# Design review: a minibinder for an LCCL domain-containing protein

The target was an LCCL domain-containing protein from Roseibacterium elongatum.

Target sequence: MLAVAGLAAPALADWTASPQSMGLAGQVGQGFPYQCPPTGAVSQVIWGSGHYTSDSAICPAAVHAGRIDVAPGGVVSVVVTGPQTAYGGISRFGVTSNAYGAWDQSYGFR

Starting binder sequence: NEEELEEVLEEDIVEIAEEALERGEARKIEIVVKIPEDGSKSKLVIEFPRGVEVIMHDIPESIARRLKDFAERVFKERGIEVTVKIERVQ

Predicted complex (target, then binder):
């Protein structure tokens, strides 16, 4: 029996998780790794570019930021940041983000 | 606020240009501002080779025009050939 199967259990996180949904959005200045499983869906709405609202799904944002590709997925380093008063709406790498005004919890990628 | 939006998008443009250099994927790009005739918000499109695009959407026209000038400078300063076009769209 391979013990390796247990390593997948920490959560092949689905492609819908955000720092807000994980309860991590308040840790300004803190970073955490996030594993995006292969072949995920990028249909979630995200807001921003470079800096994303805390409820933006991490893996679609990671594709949008150019950190991973959908097919292989990958691990990204998320850095929680504080409030922003503007977020850009940009389409890149097959993902479209919306613009937004003010949001009090944000994140980006290291 | 529009000033902060412009600053955020300027930072994105610099990052996009630096990534293009690092990857060696762009010797020449086209920058297109699309201005709807009905007065709705504009788009700034950066077209890279092989059909890769970055589209900044929902931008006030005045900001899109300034970002076009900014992007042209940023890419040219990095040795990338730039063509610029403004399109009025339906």
């Amino acid at each position: 029996m391979l013990a390796v199967a247990g390593l997948a259990a920490p959560a092949l996180a689905d492609w819908t998780a955000s720092p807000q949904s994980m309860g991590l959005a308040g840790q300004v200045g803190q970073g955490f790794p996030y594993q995006c499983p292969p072949t995920g869906a990028v249909s979630q709405v995200i807001w921003g570019s470079g800096h994303y609202t805390s409820d933006s799904a991490i893996c679609p944002a990671a594709v949008h930021a150019g950190r991973i590709d959908v097919a292989p997925g990958g691990v990204v380093s998320v850095v929680v940041t504080g409030p922003q008063t503007a977020y850009g709406g940009i389409s890149r790498f097959g993902v479209t983000s919306n613009a937004y005004g003010a949001w009090d919890q944000s994140y980006g990628f290291r | 606020n529009e000033e902060e939006l412009e600053e955020v998008l300027e930072e994105d443009i610099v990052e996009i240009a630096e990534e293009a250099l690092e990857r060696g994927e762009a010797r020449k790009i086209e920058i297109v501002v699309k201005i709807p005739e009905d007065g709705s918000k504009s788009k700034l499109v950066i077209e890279f080779p092989r059909g890769v695009e970055v589209i900044m959407h929902d931008i006030p026209e005045s900001i899109a025009r300034r970002l076009k000038d900014f992007a042209e400078r940023v890419f040219k300063e990095r040795g990338i050939e730039v063509t610029v076009k403004i399109e009025r769209v339906q």

All structures and binding outcomes here were computed, and none was measured.

## 1. p.Lys43Arg and p.Glu53Lys

Predicted affinity for the target after the binder substitutions p.Lys43Arg and p.Glu53Lys was essentially unchanged. Position 43, on the binder's second strand, made no lasting target contact as either residue. Position 53, on the third strand, only grazed target Ser91 and Arg92, whichever charge it carried. Binder Arg23 came near the like-charged target Arg92, with no evident net cost. The starting design remained the incumbent.

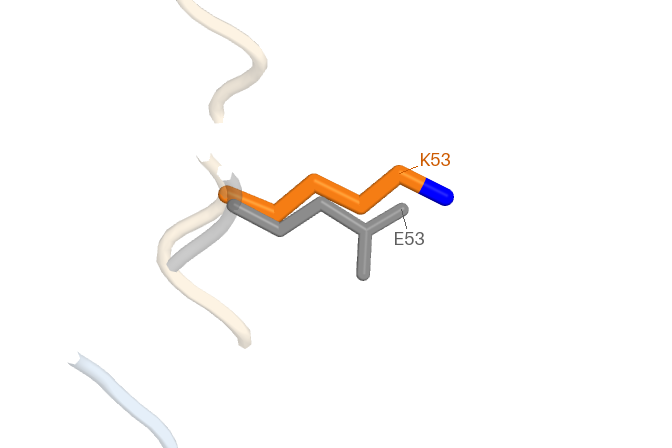
The p.Glu53Lys site, with no target residue near enough to draw; close-ups show old side chains in gray, new ones in orange and target residues in blue. Only one of the repeated predictions is pictured each time, with dashes for its possible hydrogen bonds; only those that persist from model to model count as bonds in the text.

## 2. p.Asn1Tyr and p.Leu9Met

Carrying p.Asn1Tyr and p.Leu9Met, the modelled complex appeared less stable than the incumbent's. At the binder's N-terminus, Asn1 had brushed target Thr85 and Ala86, whereas tyrosine rested against Ala86 and Gly101. In the first helix, Leu9 had packed against target Ile90, but methionine only skimmed Gly88, Gly89 and Ile90. Looser hydrophobic contact may have outweighed the gain at the terminus, though the substitutions were not separated. Neither was kept.

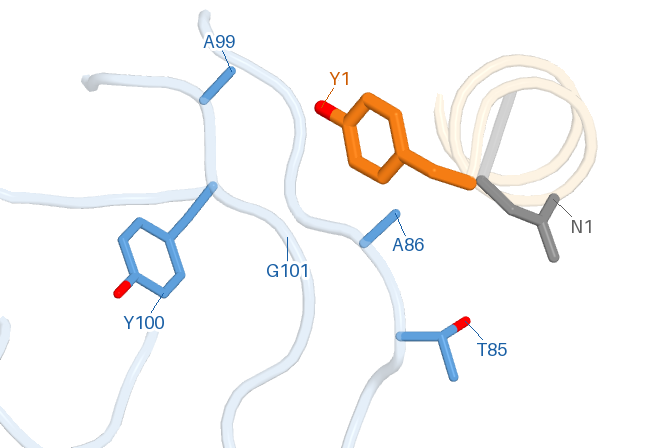
The p.Asn1Tyr site with target Thr85, Ala86, Ala99, Tyr100 and Gly101.

## 3. p.Asp12Ser

Once p.Asp12Ser was in the sequence, predicted affinity was higher. Asp12, in the first helix, had hydrogen-bonded to target Ser49 and pressed against Ser49 and Ile90. Serine touched both only lightly, while binder Val8 gained packing against target Tyr87. A carboxylate is costly to strip of water beside a hydrophobic residue such as Ile90, so a small neutral side chain may have let the helix settle more comfortably. This mutant became the incumbent.

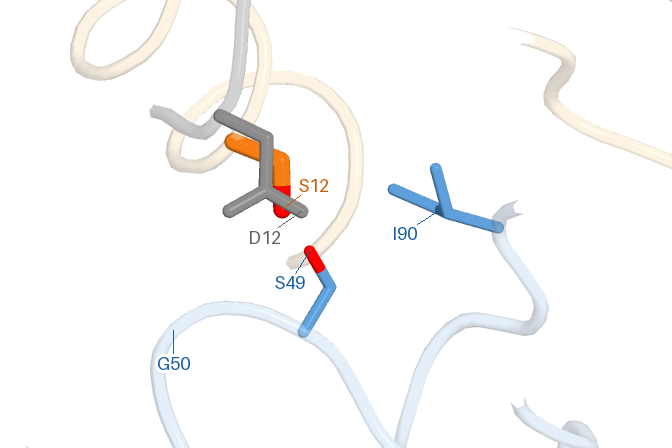
The p.Asp12Ser site with target Ser49, Gly50 and Ile90.

## 4. p.Leu5Ala and p.Leu9Glu

With p.Leu5Ala and p.Leu9Glu in place, predicted binding fell sharply, and the binder could not be placed reliably on the target. Leu5 had lain lightly along the target loop from Ala86 to Gly88, and Leu9, one helical turn away, had covered Ile90. The mutant shortened one leucine and put a charge in place of the other. Either change could have spoiled this hydrophobic face, and both were discarded.

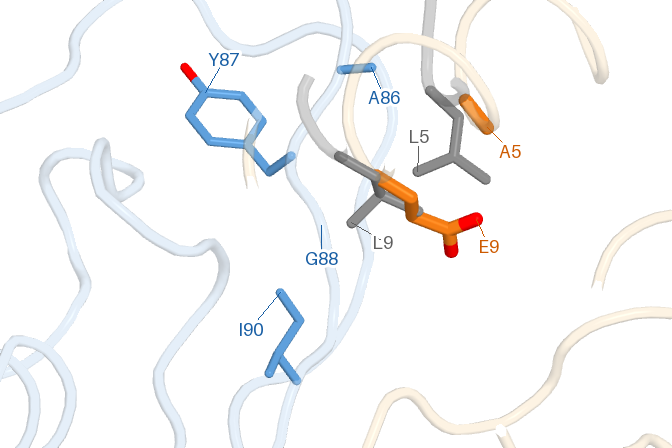
The p.Leu9Glu and p.Leu5Ala sites with target Ala86, Tyr87, Gly88 and Ile90.

## 5. p.Ser12Pro

Computed affinity after p.Ser12Pro was greatly reduced. Where serine had just reached target Ser49 and Ile90, proline sat against Ile90. Binder Leu9 also gained contact with target Gly88, and binder Glu11 formed a hydrogen bond to target His51. These gains did not explain the result. Proline lacks the amide hydrogen needed within a helix, so backbone strain was a plausible cause. Ser12 stayed.

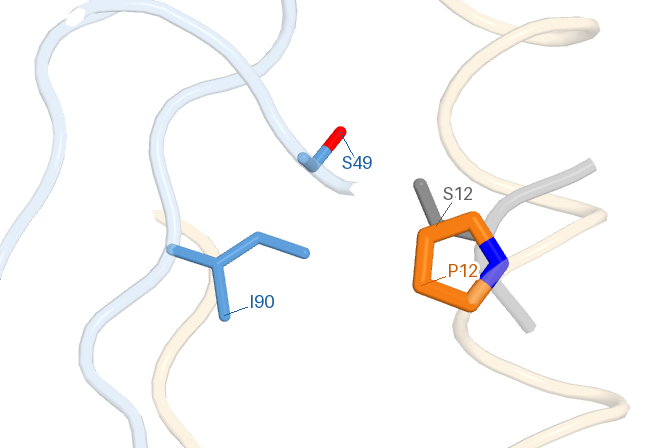
The p.Ser12Pro site with target Ser49 and Ile90.

## 6. p.Glu53Lys

Carrying p.Glu53Lys alone, the predicted complex appeared about as stable as the incumbent's. As in the first mutant, glutamate and lysine both made only glancing contact with target Ser91 and Arg92. Indifference to a charge reversal suggested that this side chain had no important electrostatic pairing with Arg92. Glu53 was retained.

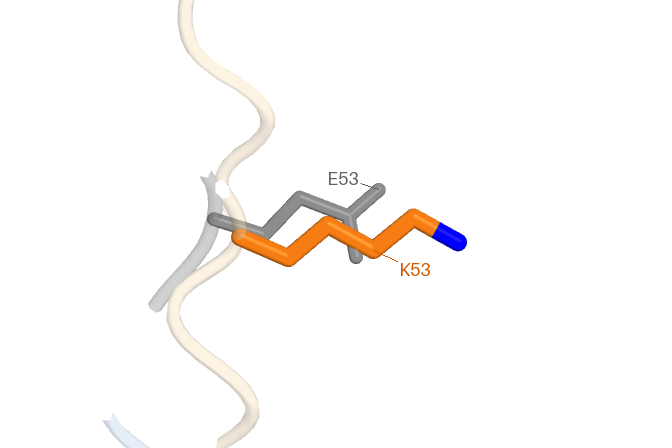
The p.Glu53Lys site, with no target residue close enough to be drawn.

## 7. p.Ile16Ala

Once p.Ile16Ala was in the sequence, expected affinity was far lower, and no dependable bound arrangement emerged. Ile16, in the first helix, had made only slight contact with target Arg92, too little to explain so large a loss. Its branched hydrophobic side chain may also have braced the helix against the rest of the binder, a role alanine would be too small to fill. The incumbent stood.

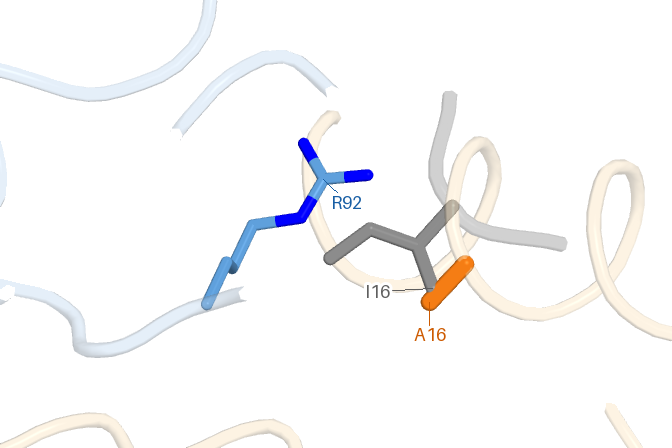
The p.Ile16Ala site with target Arg92.

## 8. p.Ile55Leu and p.Met56Asn

With p.Ile55Leu and p.Met56Asn in place, modelled binding fell steeply, leaving the binder's position uncertain. Both residues lay on the third strand, where Ile55 had formed a main-chain hydrogen bond with the backbone of target Ser91 and Met56 had packed against Ile90. Leucine can make the same backbone bond but favors strands less than isoleucine, and asparagine is a polar, poor partner for Ile90. Either could have upset the strand pairing, and neither was carried forward.

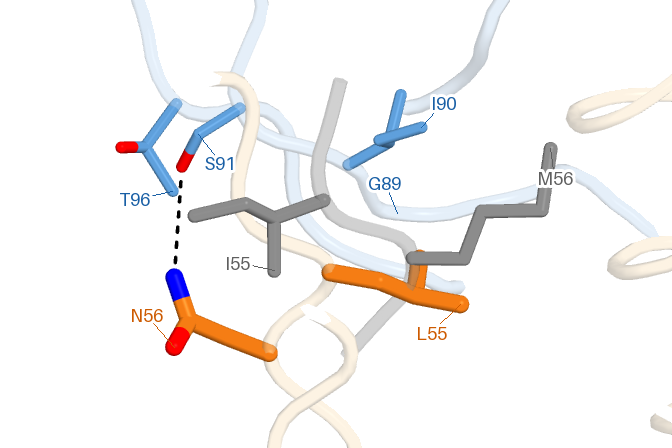
The p.Ile55Leu and p.Met56Asn sites with target Gly89, Ile90, Ser91 and Thr96.

## 9. p.Glu4Ala and p.Met56Ile

Predicted affinity after p.Glu4Ala and p.Met56Ile was improved. Near the start of the first helix, alanine gave up Glu4's hydrogen bond to target Thr85 but still lay against that residue. Ile56 maintained the packing with target Ile90 that methionine had provided. Alanine favors helices and β-branched isoleucine favors strands, so either may have steadied the binding shape. Their contributions could not be told apart, and both entered the new incumbent.

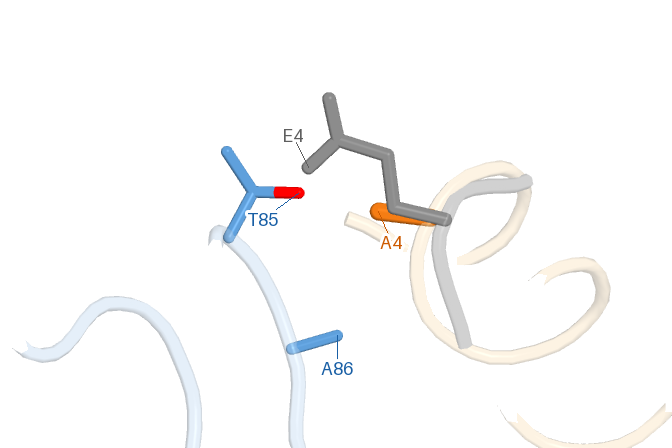
The p.Glu4Ala site with target Thr85 and Ala86.

## 10. p.Ile16Leu and p.His57Phe

Carrying p.Ile16Leu and p.His57Phe, the modelled complex appeared much less stable than the incumbent's and had no trustworthy geometry. Ile16 had only grazed target Arg92. His57, on the third strand, had paired backbone to backbone with target Gly89, nestled against Gly89, Ile90 and Thr96, and hydrogen-bonded to the Ser97 backbone. Phenylalanine has no ring nitrogen to offer a hydrogen bond, which made it a suspect. However, position 16 had already been sensitive to substitution, so the cause remained open. Both were dropped.

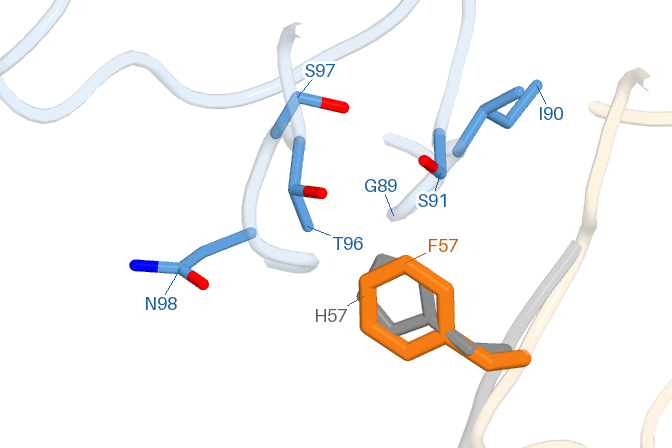
The p.His57Phe site with target Gly89, Ile90, Ser91, Thr96, Ser97 and Asn98.

## 11. p.Glu19Gln

Once p.Glu19Gln was in the sequence, computed affinity was higher. Glu19, in the first helix, had formed a salt bridge with target Arg92. Glutamine hydrogen-bonded to Arg92 instead and also reached the backbone of target Ala65. An amide can donate as well as accept hydrogen bonds, whereas a carboxylate only accepts. Linking these separate parts of the target was apparently worth more than the charge pair. This mutant became the incumbent.

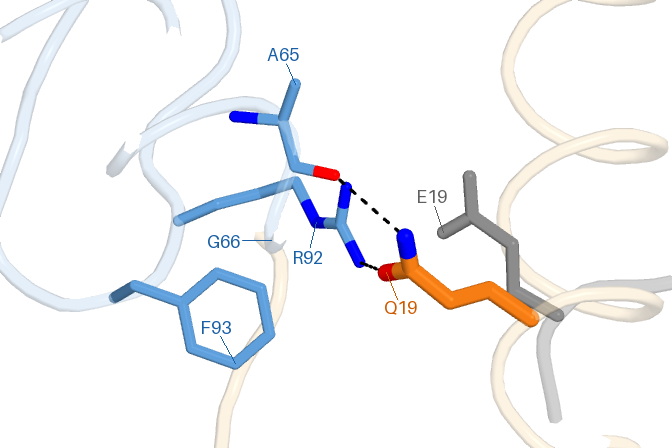
The p.Glu19Gln site with target Ala65, Gly66, Arg92 and Phe93.

## 12. p.Leu9Tyr

With p.Leu9Tyr in place, predicted binding stayed about level. Tyrosine preserved leucine's packing against target Gly88 and Ile90 and added a hydrogen bond to the Gly89 backbone. Binder Leu5 also settled against target Ala86, and binder Ser12 gained a hydrogen bond to target Ser49. The site therefore had room for a ring, but the extra bonds may only have repaid the cost of displacing water. Leu9 was kept.

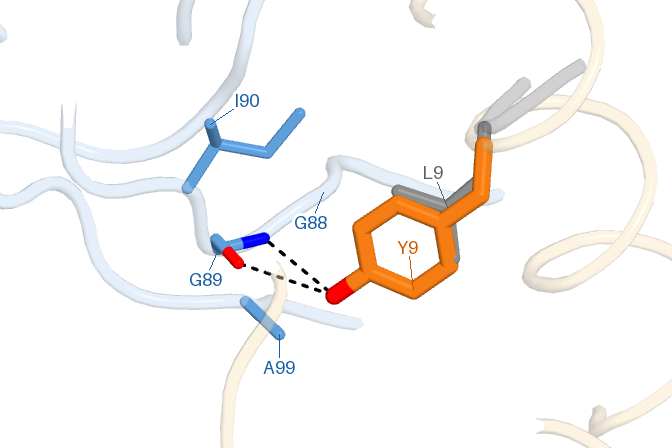
The p.Leu9Tyr site with target Gly88, Gly89, Ile90 and Ala99.

## 13. p.Leu9Val

Expected affinity after p.Leu9Val was reduced. Leucine had spanned target Gly88 and Ile90, but the shorter valine lost Ile90 and scarcely met Gly88. Taken with the tyrosine, methionine and glutamate mutants, this suggested that position 9 needed to hold a nonpolar surface firmly against Ile90. Valine's weaker preference for helices may have added to the loss. The incumbent was unchanged.

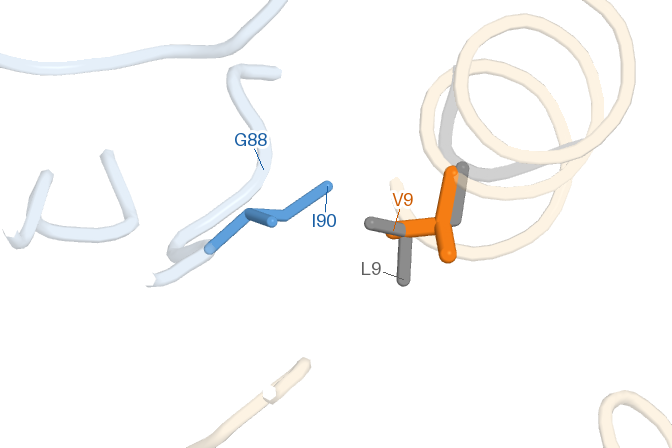
The p.Leu9Val site with target Gly88 and Ile90.

## 14. p.Leu5Asn and p.Glu53Tyr

Carrying p.Leu5Asn and p.Glu53Tyr, the computed complex appeared far less stable than the incumbent's. Asn5 skimmed target Ala86, Tyr87 and Gly88 as leucine had, and Tyr53 added a faint touch of Phe93 to its light contact with Ser91 and Arg92. Binder Val8, however, lost its packing against target His51. Polar asparagine, a poor helix former, may have unsettled the nearby turn of helix, though tyrosine could not be excluded as the cause. Neither was adopted.

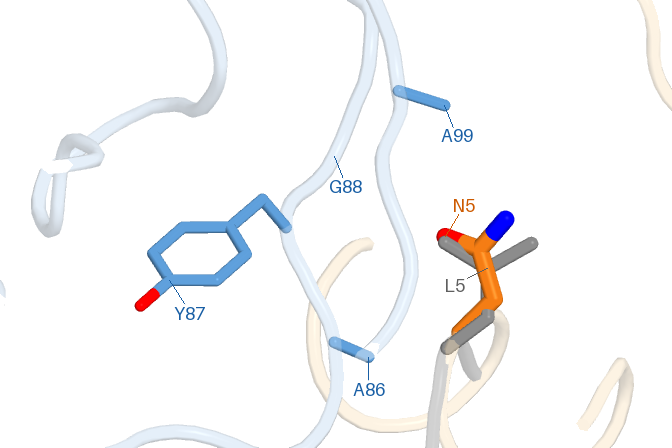
The p.Leu5Asn site with target Ala86, Tyr87, Gly88 and Ala99.

## 15. p.Leu5Met

Once p.Leu5Met was in the sequence, predicted affinity was about the same. Methionine lay more firmly against target Ala86 and Tyr87 than leucine had, without a net benefit. As a flexible, helix-friendly hydrophobic residue of similar volume, it seemed able to fill the same role. Leu5 remained.

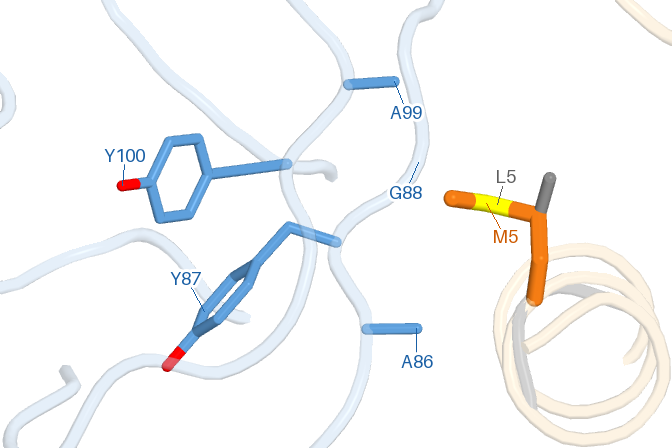
The p.Leu5Met site with target Ala86, Tyr87, Gly88, Ala99 and Tyr100.

## 16. p.Leu5Trp

With p.Leu5Trp in place, modelled binding fell heavily. Tryptophan replaced leucine's light contact along target Ala86 to Gly88 with packing against Ala86 and Ala99, while binder Val8 again lost target His51. The large, rigid ring may have shifted the helix out of its seat. Since methionine had been tolerated, size and shape seemed to matter here as well as hydrophobicity. The substitution was rejected.

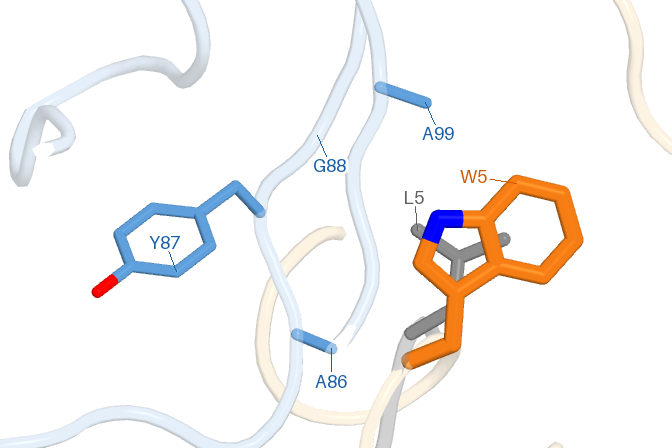
The p.Leu5Trp site with target Ala86, Tyr87, Gly88 and Ala99.

## The final design and what the target favored

The best design was mutant 11, which carried p.Glu4Ala, p.Asp12Ser, p.Glu19Gln and p.Met56Ile. It was predicted to bind far better than the starting design, with a confidently modelled interface.

Final binder sequence: NEEALEEVLEESIVEIAEQALERGEARKIEIVVKIPEDGSKSKLVIEFPRGVEVIIHDIPESIARRLKDFAERVFKERGIEVTVKIERVQ

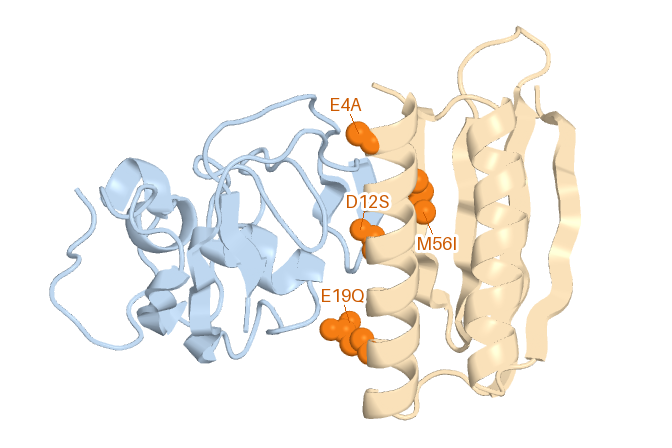
The whole final complex, with the target in pale blue, the binder in pale orange and side chains that differ from the start as orange spheres.

The predictions favored a binder that met the target's Gly89 to Arg92 strand with both a strand and a helix. On the binder's third strand, Ile55 and His57 paired with the backbones of target Ser91 and Gly89, Ile56 covered target Ile90, and Val54 lay against target Arg92. His57 also reached target Thr96 and Ser97. Strand-forming hydrophobic residues followed by histidine were the best-supported choice, although these positions changed only in double mutants.

On the helix, the models favored hydrophobic side chains of the appropriate size: leucine or methionine at 5, leucine or tyrosine at 9 over target Gly88 and Ile90, and isoleucine at 16 beside target Arg92. Binder Val8, never substituted, rested on target His51, Ala86 and Tyr87, and loss of its His51 contact accompanied large predicted setbacks. Neutral polar residues did better than acids at 12 and 19. In the final model, Ser12 bonded to the backbone of target Ser49 and Gln19 linked target Ala65 and Arg92, while binder Arg23 bonded to the backbone of target Gly66.

The predictions argued against proline at binder position 12, alanine at 16, valine at 9 and tryptophan at 5. Less directly, they also discouraged charged or small polar side chains at 5, 9 and 56, where the favored residues offered the target a nonpolar surface.